# Side-chain changes in a minibinder against ribosomal protein uS8

The target is uS8, a protein of the small ribosomal subunit, from Phocaeicola vulgatus. The site is a face of β-strands with a hydrophobic patch, bordered by a helix and by loops carrying basic side chains.

Target sequence: MTDPIADYLTRLRNAISAKHRVVEVPASNLKKEITKILFDKGYILNYKFVEDGPQGTIKVALKYDSVNKVNAIKKLIRVSTPGLRKYTGYKDMPRVINGLGIAIISTSKGVMTNKEAAELKIGGEVLCYVY

Starting binder, a helical design of 87 residues: SPERERVLEYVERLKNAPLGEVAEVAREFNNDFFGGNPAKFIDAFEKFSEETQQKIVDEARKVDASGDPWAPLFYLFELIDYVVSQQ

Co-folded model of the target and the binder:
Amino acid sequence: MTDPIADYLTRLRNAISAKHRVVEVPASNLKKEITKILFDKGYILNYKFVEDGPQGTIKVALKYDSVNKVNAIKKLIRVSTPGLRKYTGYKDMPRVINGLGIAIISTSKGVMTNKEAAELKIGGEVLCYVY
Amino acid sequence: SPERERVLEYVERLKNAPLGEVAEVAREFNNDFFGGNPAKFIDAFEKFSEETQQKIVDEARKVDASGDPWAPLFYLFELIDYVVSQQ
């Protein structure tokens, strides 16, 4: 069973463990949306979507906490998988580490954080937790 | 490799630039490698006091690039992000 999102998160975890500065993965629309949220929420330093073929590449600049661990990725947890999908309603949005982390949700209005989905009063598929 | 050489050129510019030019070096680095994503770190850096800017740059300049050519520029951004988080 193929799970491209789990593969992306695994590549990020492995690169972080190896202390790599830059990681490149094959692009997809869903991976791009997750990447934008990771950047927007301060979990990565930067990113680039490189048009180097039909699929494209996501280039991620990883953030390491040389001074402070608050904004670096500590965990990337795959939640919904092809083998067992996980959904939530807007009233049941998870609180990741008592609000210090995020859940990334795929909704009818796009990919967003649990806070954004709750504000819009929409539910969706819980892709991953990040903290 | 060609990429390693390009990164090391930015490191050399970071180490030698006057303080008032560091933001431009960082912007060019960001645009060259990360393609116009919001440069919020550089915008924040420009708003810091000259004393804070100098401290951040001094720390980034201490970073050895021989084993990891990305390290000085990435550390610069991490220090900026840290200072923003303290405000």

Nothing here is measured in the lab: the structures are predicted, and each effect is judged from the computed interface.

At the start, binder helices 2 and 3 meet the target strand around Leu45, Asn46 and Tyr47. Binder helix 5 also covers Leu45 and reaches the target loops at Arg21 and Lys63. Each variant is built on the best design so far, the baseline, and compared with it.

1. Phe74→Tyr leaves the binder's predicted hold on the target far looser than the baseline's. Phe74, on helix 5, rests against target Arg21, Val22, Leu45 and Ala61, whereas with tyrosine no reliable complex emerges. The added hydroxyl probably finds neither room nor a partner on this largely nonpolar patch.

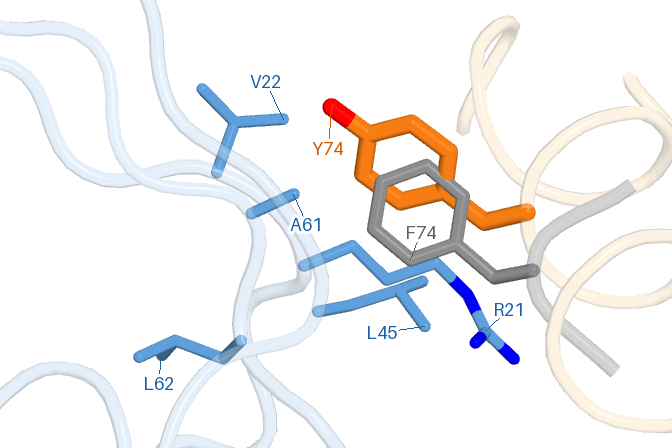
Binder Phe74→Tyr, with the old side chain gray, the new one orange, and target Arg21, Val22, Leu45 and Ala61 blue. Only one of the repeated predictions is pictured each time, with dashes for its possible hydrogen bonds; the text goes by what most predictions agree on, which may be fewer bonds.

2. Phe74→Trp in the binder is expected to lower affinity sharply. Again the binder cannot be placed with confidence, so there are no new contacts to inspect. That both larger aromatics fail suggests space is limited over target Leu45 and Ala61.

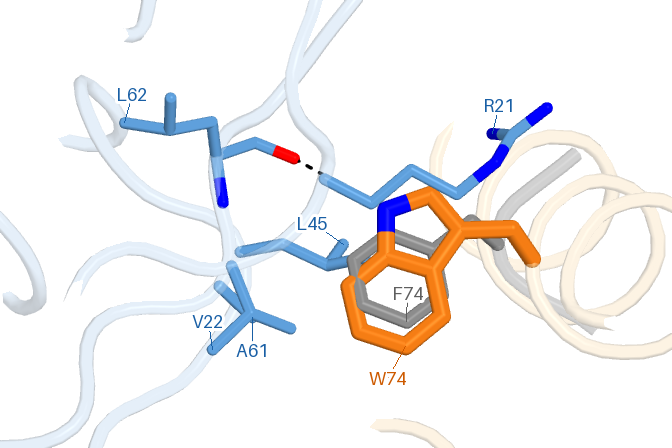
Binder Phe74→Trp beside target Arg21, Val22, Leu45 and Ala61.

3. Checked in silico, Glu78→Phe looks like a major downgrade. Glu78, on helix 5, forms a salt bridge with target Arg21, lies against Leu45 and Tyr64, and hydrogen-bonds to the Tyr64 backbone. A phenyl ring can supply neither polar interaction, which may be why the variant has no convincing binding mode.

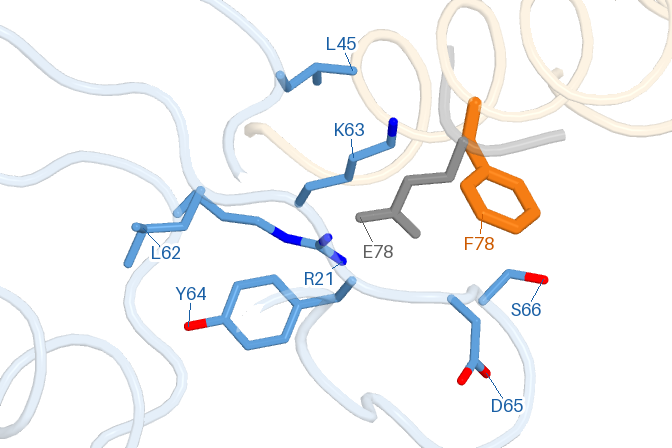
Binder Glu78→Phe with target Arg21, Leu45 and Tyr64.

4. With Phe74→Leu, predicted affinity increases over the baseline. Leucine keeps the contacts with target Arg21, Leu45 and Ala61 but gives up Val22. Elsewhere, binder Asp32 gains a backbone hydrogen bond to target Lys48, and binder Trp70 leaves target Arg21. Given the results with tyrosine and tryptophan, a smaller hydrophobe plausibly lets helix 5 seat more comfortably. Leu74 is carried forward.

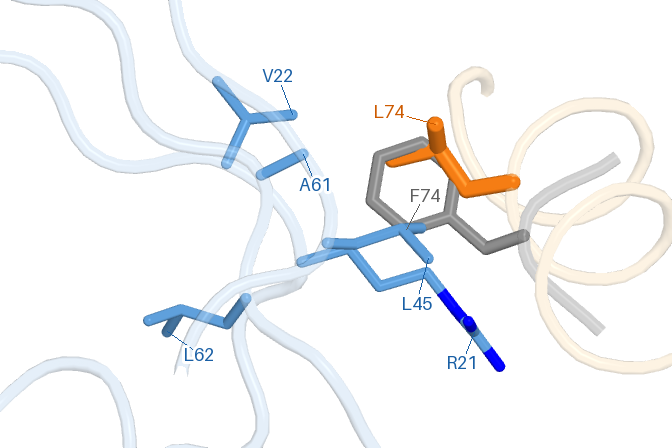
Binder Phe74→Leu beside target Arg21, Val22, Leu45 and Ala61.

5. Should Phe77→Tyr be made, recognition of the target is predicted to deteriorate. Either ring at this helix 5 position leans on target Leu45, so the contacts do not explain the loss. There may be a cost to bringing a hydroxyl near a hydrophobic surface.

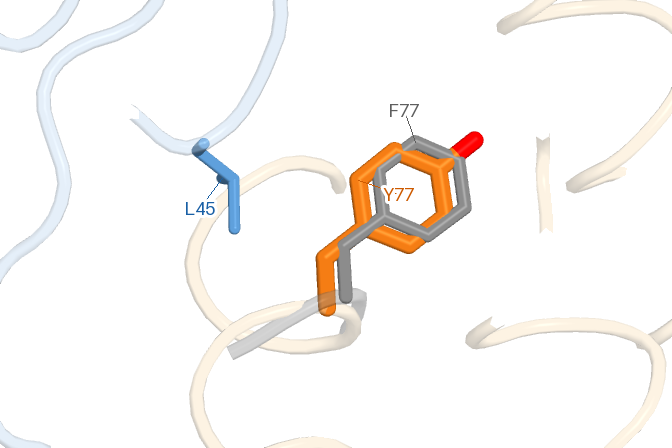
Binder Phe77→Tyr next to target Leu45.

6. Tyr82→Gln leaves the modelled hold about as it was. This helix 5 residue trades packing against target Val67 for a hydrogen bond to Ser66, apparently an even exchange. The baseline keeps tyrosine.

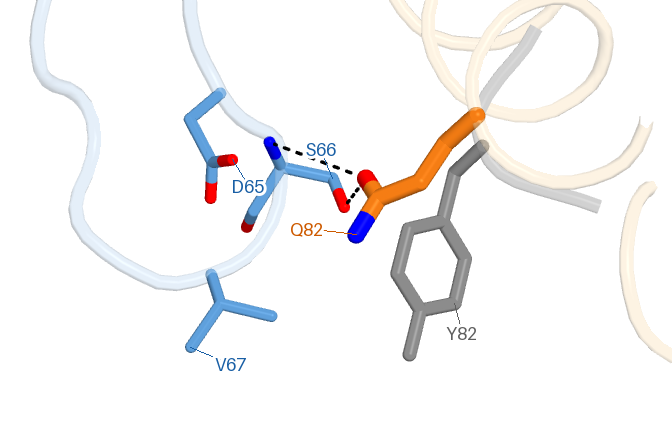
Binder Tyr82→Gln with target Asp65, Ser66 and Val67.

7. Asp32→Glu and Tyr75→Arg together are expected to raise affinity. Residue 32, on helix 2, keeps its backbone hydrogen bond to target Lys48. On helix 5, Tyr75 lies against target Ser66, whereas arginine hydrogen-bonds to the Asp65 backbone and packs against Lys69, despite the nearby positive charges of Arg21 and Lys69. Binder Asn37 also picks up target Phe39, while binder Tyr82 loses Val67. The new hydrogen bond may help, but neither change can be credited alone. Both enter the baseline.

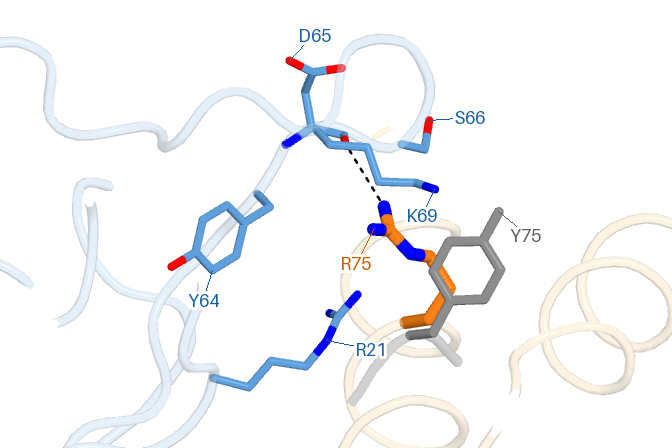
Binder Tyr75→Arg among target Arg21, Asp65, Ser66 and Lys69.

8. By computation, Ala71→Trp looks like a severe downgrade. Alanine, on helix 5, touches target Arg21; tryptophan keeps that contact and adds Tyr64, and binder Arg75 no longer sits close to Arg21. These apparently harmless shifts do not account for the result. Perhaps the bulky indole disturbs how the helix meets the target loops.

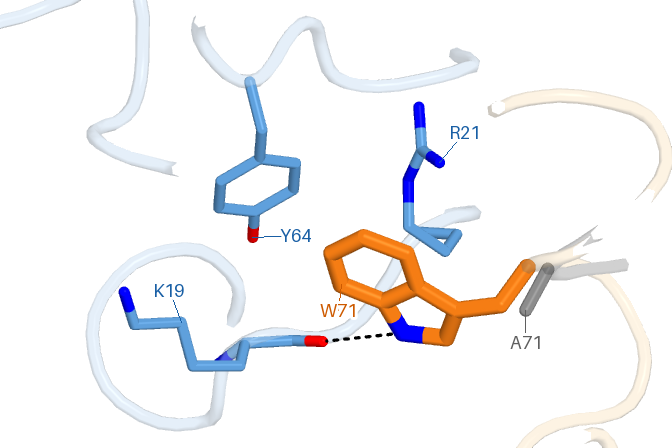
Binder Ala71→Trp with target Lys19, Arg21 and Tyr64.

9. With Glu78→Val, predicted affinity falls far below the baseline. Valine touches target Leu45 and Asp65 but loses the Arg21 salt bridge and both the packing and the backbone hydrogen bond at Tyr64. Binder Asp68 gains a salt bridge to Arg21 without rescuing the variant. Since large and small hydrophobes both fail at 78, the carboxylate is probably what matters.

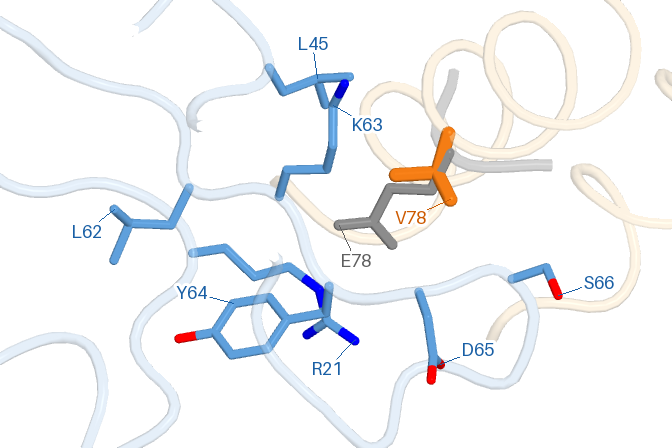
Binder Glu78→Val with target Arg21, Leu45, Tyr64 and Asp65.

10. Should Phe34→Tyr be made, computed recognition will deteriorate greatly. Phe34, on helix 2, nestles among target Asn46, Tyr47, Lys59 and Ala61, and the tyrosine variant yields no trustworthy placement. The ring likely fits too closely against these strands to accept a hydroxyl at its tip.

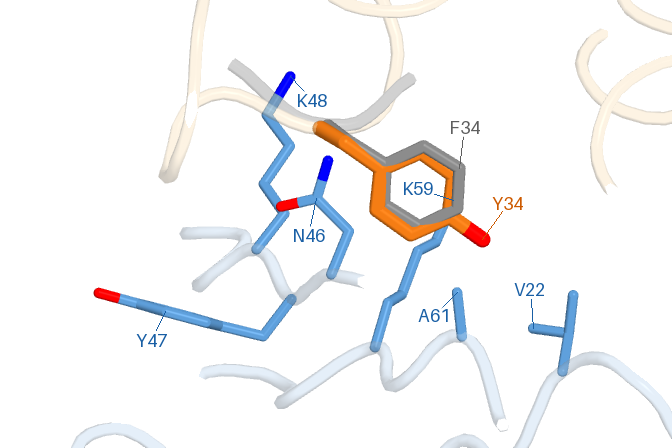
Binder Phe34→Tyr among target Asn46, Tyr47, Lys59 and Ala61.

11. Pro38→Gly makes the predicted hold far tighter. Proline, on helix 3, simply rests on target Asn46, while glycine forms a backbone hydrogen bond to it. Neighbouring binder Asn37 moves from target Phe39 to Tyr47, packing against it and hydrogen-bonding to its side chain and backbone. Removing the proline ring frees an amide NH and probably lets the helix approach the strand more closely. Gly38 joins the baseline.

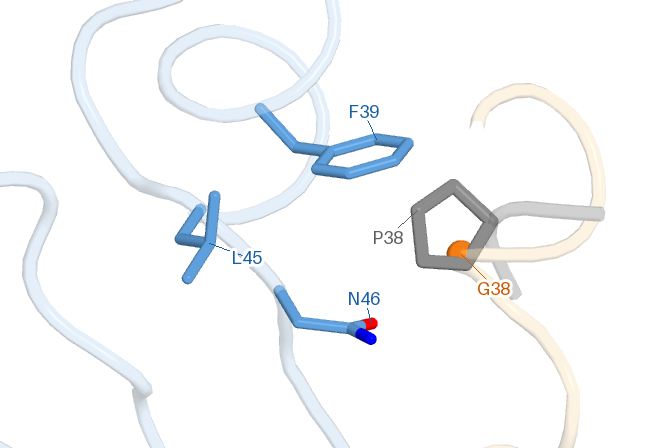
Binder Pro38→Gly beside target Phe39, Leu45 and Asn46.

12. Gly35→Asp is expected to leave affinity essentially intact. This loop glycine only grazes target Lys48. Aspartate packs against the lysine but forms no salt bridge, which may be why the complementary charge earns nothing. Glycine stays.

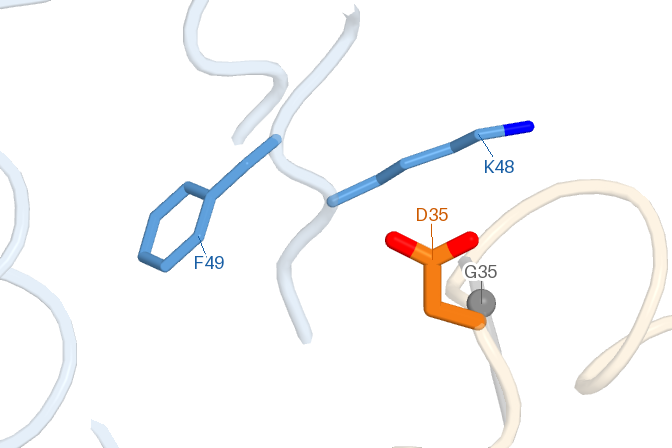
Binder Gly35→Asp near target Lys48 and Phe49.

13. Checked in silico, Tyr82→Thr looks like a wash. In this baseline the tyrosine just brushes target Ser66, and threonine hydrogen-bonds to it. As with glutamine, a bond at the rim probably does little more than replace one to water. The change is not kept.

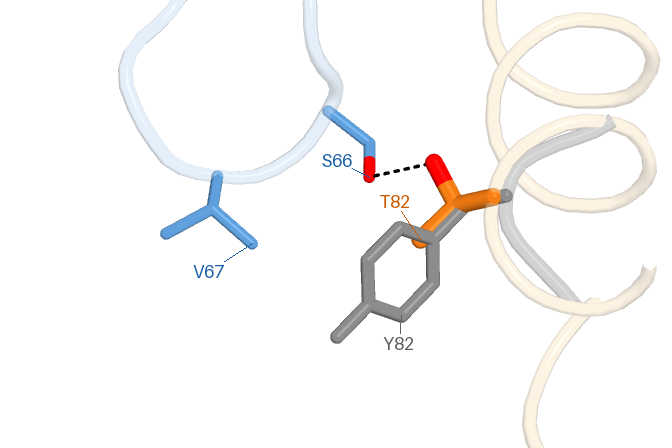
Binder Tyr82→Thr near target Ser66 and Val67.

14. With Phe41→Leu and Phe77→Trp, modelled affinity decreases relative to the baseline. Phe41, on helix 3, spans target Phe39 and Leu45, whereas leucine makes no persistent contact, and binder Lys40 also loses Phe39. Trp77 lies on target Leu45 just as phenylalanine does. Lost helix 3 packing is a plausible cause, but the larger ring at 77 could also contribute.

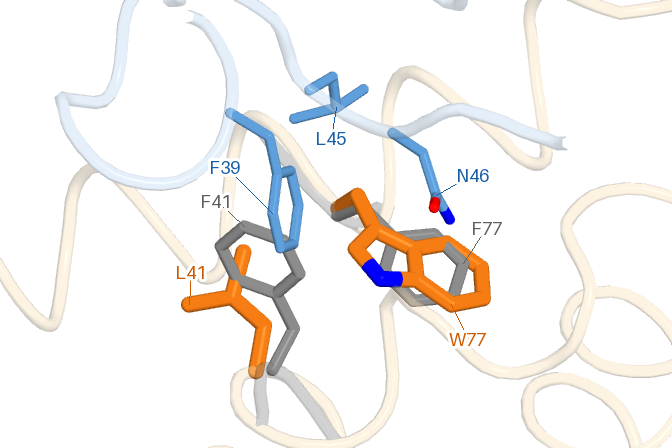
Binder Phe41→Leu and Phe77→Trp with target Phe39, Leu45 and Asn46.

15. Should Arg75→Thr be made, recognition is predicted to continue much as before. Threonine gives up target Asp65 and Lys69, but escapes the like charges and hydrogen-bonds to Arg21. Binder Asp68 replaces binder Ala71 in packing against that arginine. Gains and losses seem to cancel, so Arg75 appears dispensable, though it remains in the baseline.

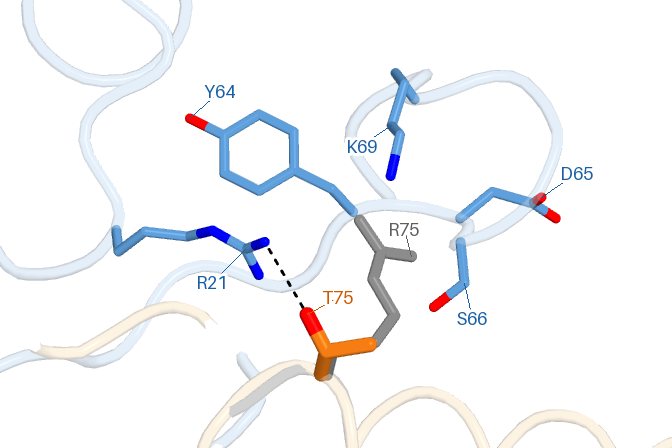
Binder Arg75→Thr among target Arg21, Asp65 and Lys69.

16. Asp81→Glu leaves the computed hold far looser. The salt bridge from helix 5 to target Lys63 survives, with added packing. However, binder Phe41 loses target Leu45, and binder Glu78 no longer packs against target Tyr64. Binder Asp68 and Trp70 settle onto target Arg21 as binder Arg75 moves away from it. The extra methylene may preserve the ion pair at the price of shifting the wider interface.

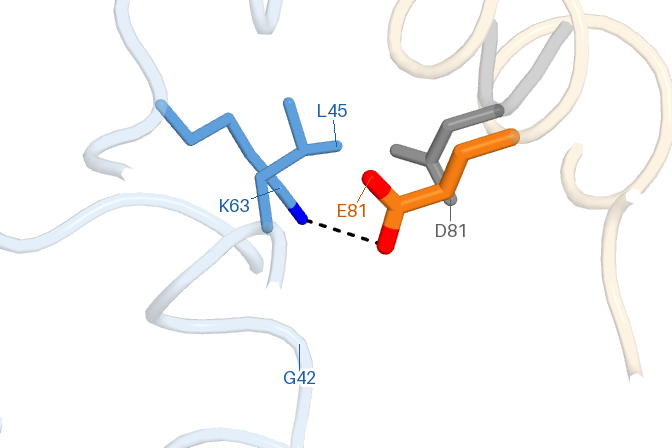
Binder Asp81→Glu with target Gly42, Leu45 and Lys63.

The best design overall carries Asp32→Glu, Pro38→Gly, Phe74→Leu and Tyr75→Arg. It is predicted to bind far better than the start, with a confidently modelled interface.

Final binder: SPERERVLEYVERLKNAPLGEVAEVAREFNNEFFGGNGAKFIDAFEKFSEETQQKIVDEARKVDASGDPWAPLLRLFELIDYVVSQQ

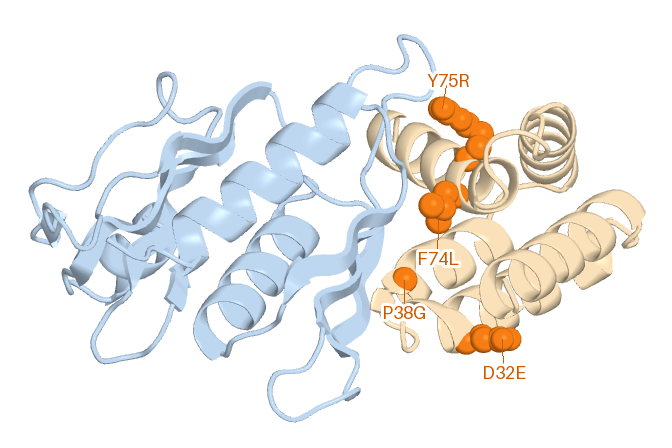
The final complex, with the target pale blue, the binder pale orange and the side chains that differ from the start as orange spheres.

The predictions favor a closely fitted nonpolar cover over target Leu45 and Ala61: leucine at binder position 74, and phenylalanine at 34, 41 and 77, although 41 is varied only alongside 77. Next to this, they favor glycine at 38, whose backbone bonds to target Asn46 while binder Asn37 engages Tyr47. The basic loops are best met by acids, with binder Glu78 facing target Arg21 and the Tyr64 backbone, and the shorter Asp81 facing Lys63. Binder positions 35, 75 and 82 tolerate the polar alternatives tried. The predictions argue against tyrosine at 34, 74 or 77, tryptophan at 71 or 74, a hydrophobe at 78 and a longer acid at 81.